Client: The target is a SnoaL-like domain-containing protein from Hyphomicrobiales: MSGRLTIEKVLGAVDAYISGVARQDREALIRLFAGTAHITGIDEGTMVSVPRDRWIEAVCAPERAGAGSLDYRITSLDVAETVAVVVVRTFYGSFAYADVLTLLGEQDAVRVTGKTFHQYDATADQTPDLLI

The starting minibinder is: MSKEEAAYRHLDKVERLLREYFEEAGASPEEREKLEKLIAAARKLIAERAANGEEVDLQNIFDALEKGLKEQFGMSSAEINRIELLALED

Consultant: Every structure and outcome here is a computed prediction, not a measurement.

Client: In the first round, does changing the binder's Leu85 to Pro hurt binding?

Consultant: No, predicted binding is essentially unchanged, so the starting design remains the baseline. On helix 4, leucine touches target Ile7, Leu11, Ile74 and Leu77, while proline keeps only Leu11 and Ile74. Proline also tends to disrupt helices, and the contacts don't explain this tolerance.

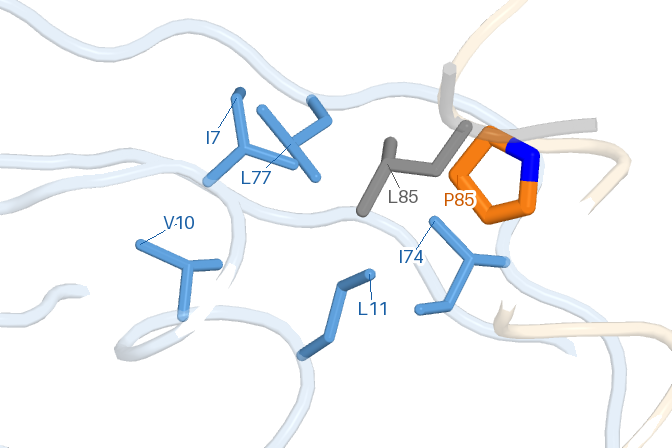
Binder Leu85 to Pro, old side chain gray and new orange, with target Ile7, Leu11, Ile74 and Leu77 in blue. Here and below, any dashes link polar atoms that lie close in one sampled model; the description keeps to bonds found in a majority of the models.

Client: Is binding lost with Leu38 to Ile?

Consultant: No, it's predicted to be preserved, and the baseline stands. This helix 2 position keeps target Ile132 but loses Leu130, suggesting that contact is dispensable.

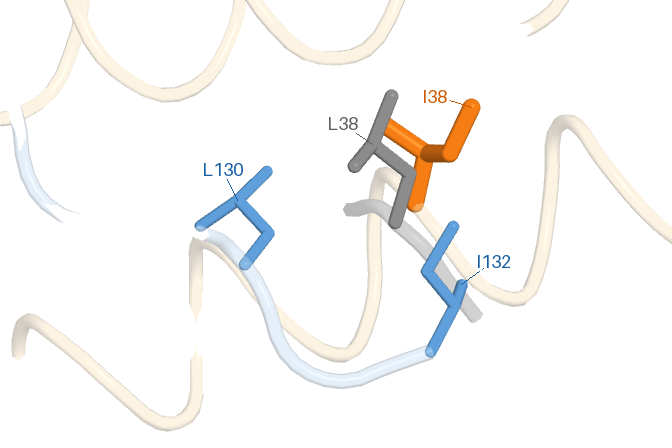
Leu38 to Ile, with target Leu130 and Ile132.

Client: Summarise the effect of Leu45 to Gly.

Consultant: Reduced predicted binding, so leucine stays. From helix 2 it rests against target Pro128, whereas the variant cannot be placed reliably. Glycine may both remove that packing and loosen the helix.

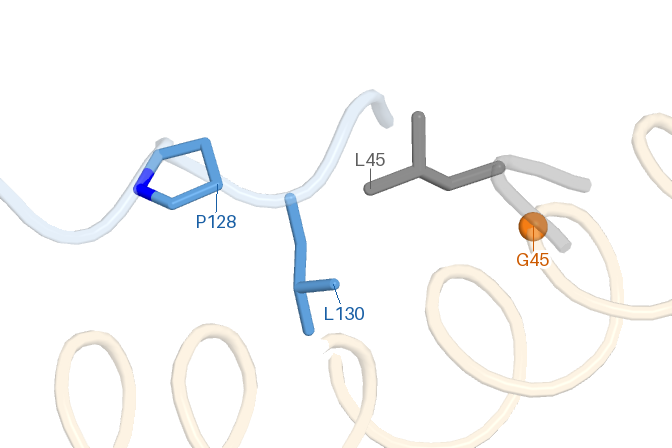
Leu45 to Gly, with target Pro128 and Leu130.

Client: Could Glu66 to His with Glu89 to His give a tighter hold?

Consultant: Yes, a tighter predicted hold, and this becomes the baseline. On helix 3, His66 trades a salt bridge with target Arg73 for packing against it and a hydrogen bond to the backbone of target Tyr72. On helix 4, His89 reaches beyond target Ile7 to Leu77 and Val79, a nonpolar patch that may suit it better than glutamate. Either substitution could be responsible.

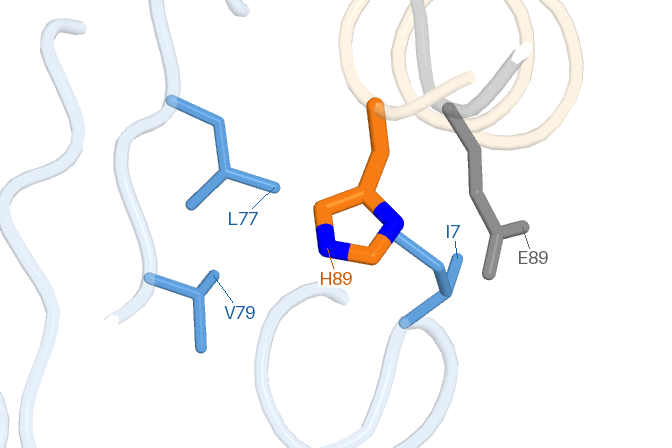
Glu89 to His, with target Ile7, Leu77 and Val79.

Client: Could Gln59 to Asp with Asp63 to Asn boost affinity?

Consultant: Yes, a boost is predicted, and both carry forward. The salt bridge to target Arg73 moves along helix 3 from position 63 to 59, which gives up target Thr75 and Arg89. Neutral Asn63 hydrogen-bonds to Arg73 and lies against Arg89. The negative charge may simply be better placed.

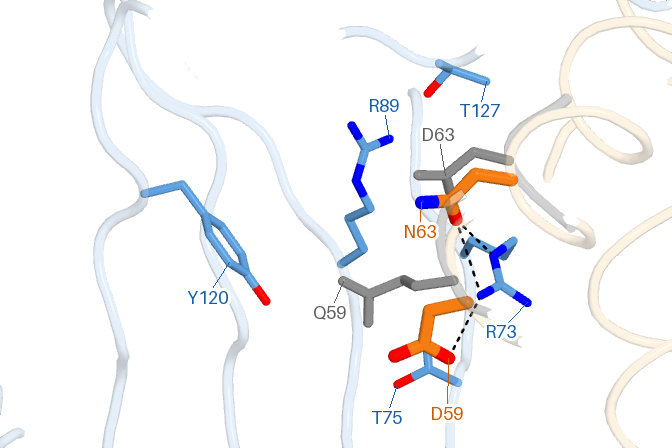
Gln59 to Asp and Asp63 to Asn, with target Arg73, Thr75 and Arg89.

Client: Does Ala64 to Leu with Arg82 to Asn hurt binding?

Consultant: Yes, predicted binding suffers badly, and neither is kept. No reliable complex emerges. Ala64 on helix 3 fits against target Pro128 and Leu130, where leucine may be too bulky. Arg82 on helix 4 touches target Leu11 and forms a salt bridge with Glu8, which asparagine cannot do.

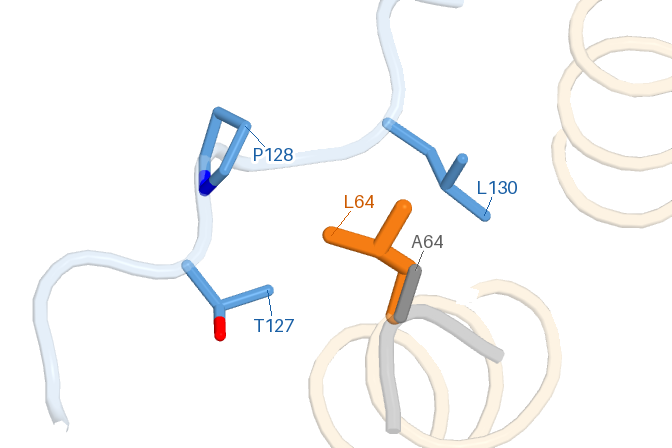
Ala64 to Leu, with target Thr127, Pro128 and Leu130.

Client: Is binding lost with Ala42 to Asp and Gln72 to Asn?

Consultant: No, a gain is predicted, and both join the baseline. On helix 2, Asp42 meets target Leu130, which alanine only grazes. On helix 3, Asn72 keeps target Ile132 but loses a hydrogen bond to Leu130's backbone. Elsewhere, binder Phe62 gains contact with target Arg73, and binder Ser77 bonds to target Tyr72's backbone, so the benefit may be partly indirect.

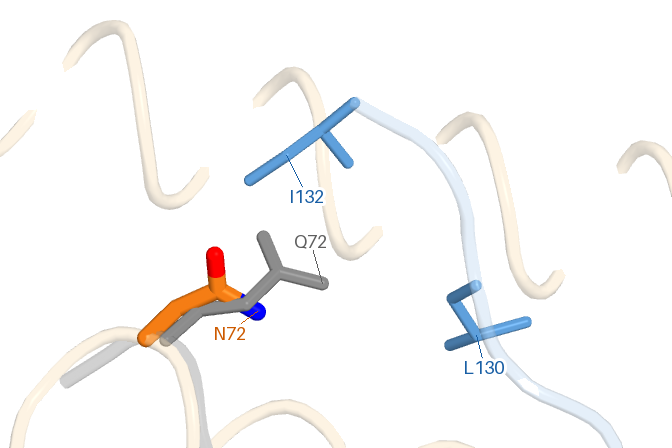
Gln72 to Asn, with target Leu130 and Ile132.

Client: What do Asn72 to Tyr and Leu85 to Phe mean for binding?

Consultant: Essentially unaltered predicted binding, so the baseline holds. Tyr72 adds a hydrogen bond to the backbone of target Leu130, while Phe85 loses target Ile7 and Leu11. The effects may cancel, or both may be small.

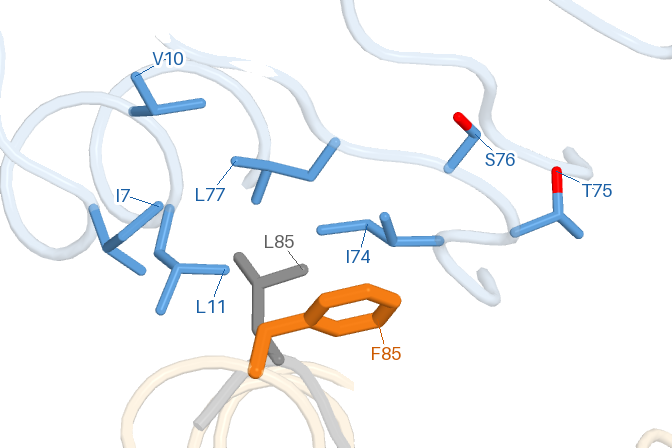
Leu85 to Phe, with target Ile7, Leu11, Ile74 and Leu77.

Client: Could Leu38 to Tyr with Leu65 to Ile tighten the hold?

Consultant: No, the modelled hold is far looser, and both are dropped. Tyr38 loses target Leu130, while position 65 on helix 3 hardly reaches the target either way. Binder Lys34 and Lys37 also lose target Ile132, and binder Asp42 loses Leu130, suggesting that the target's C-terminal tail is displaced.

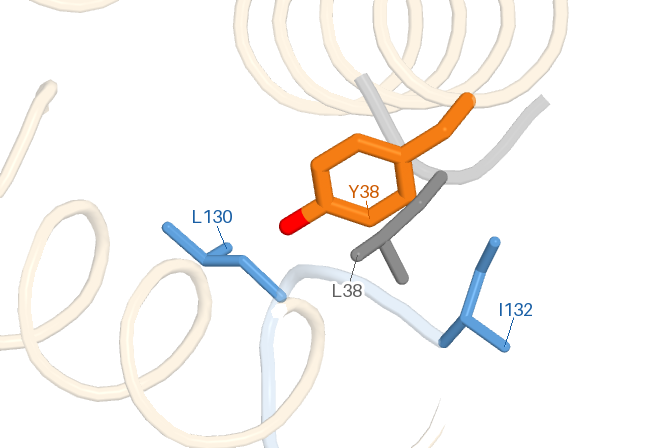
Leu38 to Tyr, with target Leu130 and Ile132.

Client: Could Leu38 to Lys with Asn81 to Ala raise affinity?

Consultant: No, expected affinity falls sharply, so the baseline stays. Lys38 brings charge beside the tail's nonpolar end and loses target Leu130. On helix 4, Ala81 cannot make asparagine's hydrogen bonds to the backbone of target Tyr72 and Ile74. Either could be costly.

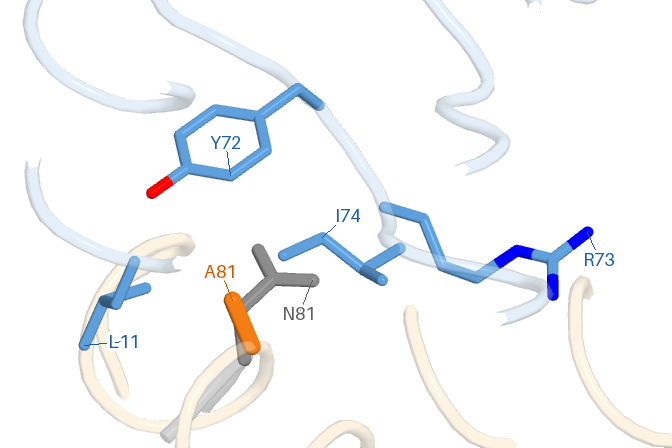
Asn81 to Ala, with target Tyr72, Arg73 and Ile74.

Client: Does Lys70 to Arg with Glu84 to Tyr hurt binding?

Consultant: Yes, it hurts predicted binding, and neither is adopted. Arg70 on helix 3 preserves the salt bridge to target Asp71. Tyr84 on helix 4 still touches target Arg73 but lacks the salt bridge glutamate makes in the current baseline, a plausible cause.

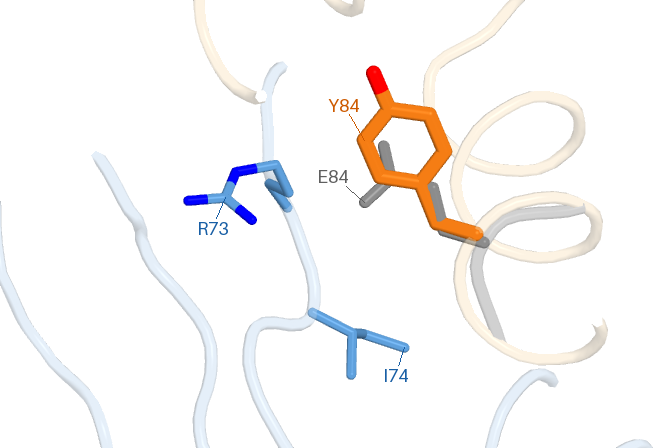
Glu84 to Tyr, with target Arg73 and Ile74.

Client: Is binding lost with Leu85 to Ile?

Consultant: No, it's predicted to improve, making this the baseline. Ile85 lets go of target Ile7 but keeps Leu11, Ile74 and Leu77, and binder His89 gains a hydrogen bond to Leu77's backbone. Isoleucine's shape may seat helix 4 better against the target strand.

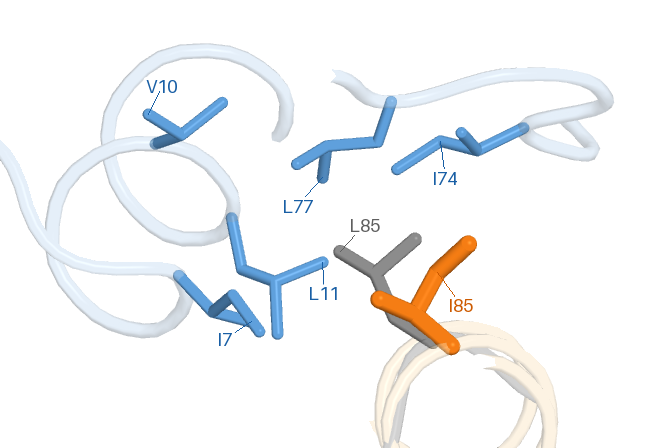
Leu85 to Ile, with target Ile7, Leu11, Ile74 and Leu77.

Client: Summarise the consequence of Leu38 to Phe with Ile85 to Gln.

Consultant: Greatly reduced computed binding, so both are discarded. Each position keeps its partners, though binder Asn60 loses target Gln126 and Pro128. Polar glutamine may sit poorly in a hydrophobic patch, or phenylalanine may shift the tail.

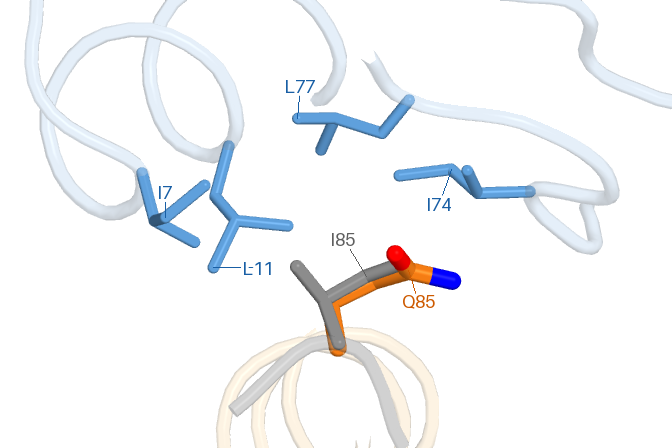
Ile85 to Gln, with target Leu11, Ile74 and Leu77.

Client: Could Ala41 to Lys with Asn63 to Gly give a firmer grip?

Consultant: No, the predicted grip is looser, and the baseline is unchanged. Lys41 on helix 2 makes fuller contact with target Leu130, Leu131 and Ile132. Gly63, however, loses the hydrogen bond to target Arg73 and the packing against Arg89, and binder Phe62 and Glu84 also lose interactions with Arg73. Those losses may outweigh the added contact.

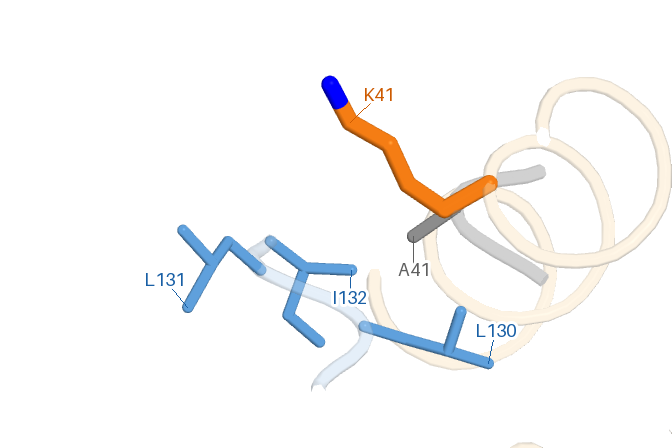
Ala41 to Lys, with target Leu130, Leu131 and Ile132.

Client: Could Lys67 to Arg with Asn81 to Asp strengthen binding?

Consultant: No, predicted binding is much weaker, and neither stays. The variant has no dependable bound structure. Lys67 on helix 3 touches target Thr127 and pairs with Asp129, and arginine retains that charge. Asp81 lacks asparagine's hydrogen-bond donor for the target backbone, making it the likelier, though unproven, cause.

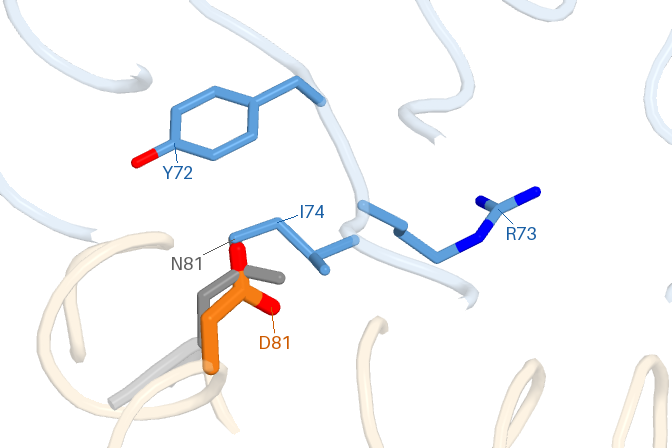
Asn81 to Asp, with target Tyr72, Arg73 and Ile74.

Client: Does Glu31 to Asp with Asp90 to Asn hurt binding?

Consultant: No, modelled binding is about the same, so the baseline stands. Neither position 31 on helix 2 nor position 90 at the binder's end contacts the target consistently, before or after.

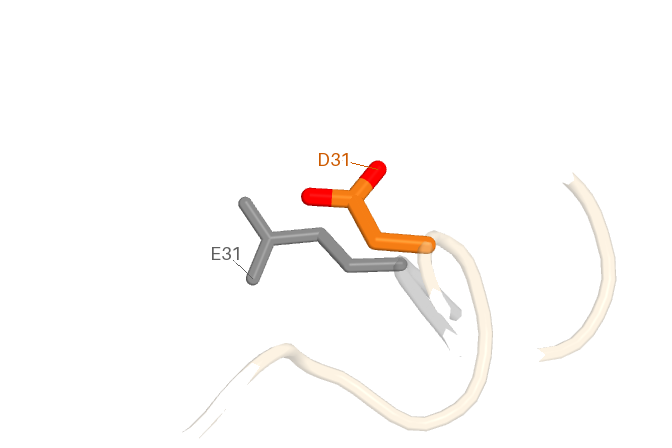
Glu31 to Asp, with no target residue close enough to show.

Client: Is binding lost with Lys37 to Met and Phe62 to Ile?

Consultant: Yes, predicted binding declines, and both are set aside. Met37 on helix 2 still touches target Ile132, and Ile62 on helix 3 still touches target Arg73. Binder Asn63 loses target Arg89, but the contacts otherwise explain little.

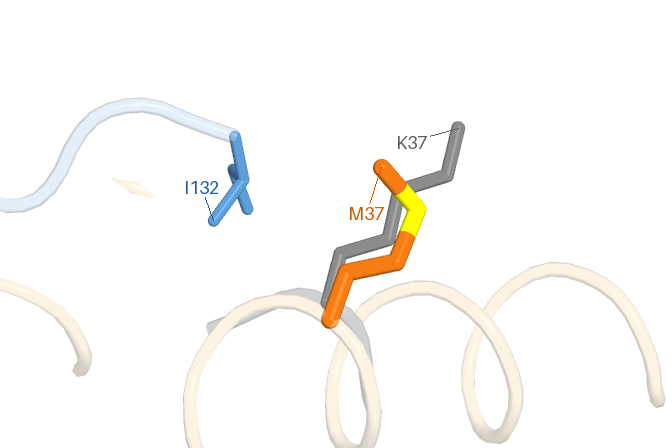
Lys37 to Met, with target Ile132.

Client: Which design comes out best overall?

Consultant: The one combining Ala42 to Asp, Gln59 to Asp, Asp63 to Asn, Glu66 to His, Gln72 to Asn, Leu85 to Ile and Glu89 to His. It is predicted to bind far better than the start, with a confidently modelled interface: MSKEEAAYRHLDKVERLLREYFEEAGASPEEREKLEKLIAADRKLIAERAANGEEVDLDNIFNALHKGLKENFGMSSAEINRIEILALHD

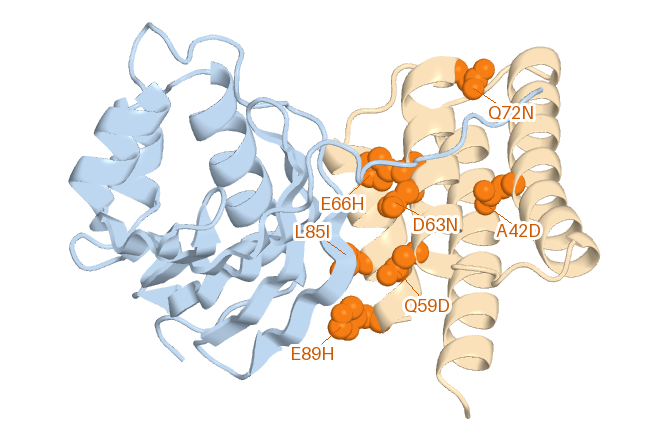
The final complex, target pale blue and binder pale orange, with side chains that differ from the start as orange spheres.

Client: What does this target want from a binder?

Consultant: The predictions favor covering three areas. Around target Arg73, they favor polar partners in binder Asp59, Asn63, His66 and Glu84, with Phe62 alongside and the amide of Asn81 bonding to the neighbouring target backbone. Against target Leu11, Ile74 and Leu77, they favor a nonpolar residue at binder position 85, isoleucine being the best tried, with His89 nearby. Along the target's tail, they favor keeping the binder's aliphatic side chain at 38, Leu45, small Ala64 and a positive charge at 67 facing target Asp129.

They argue against glycine at binder position 45. They also discourage aromatic or charged residues at 38, glycine at 63, bulk at 64, replacing Asn81, tyrosine at 84 and glutamine at 85, though these warnings come from paired substitutions, so individual blame is uncertain.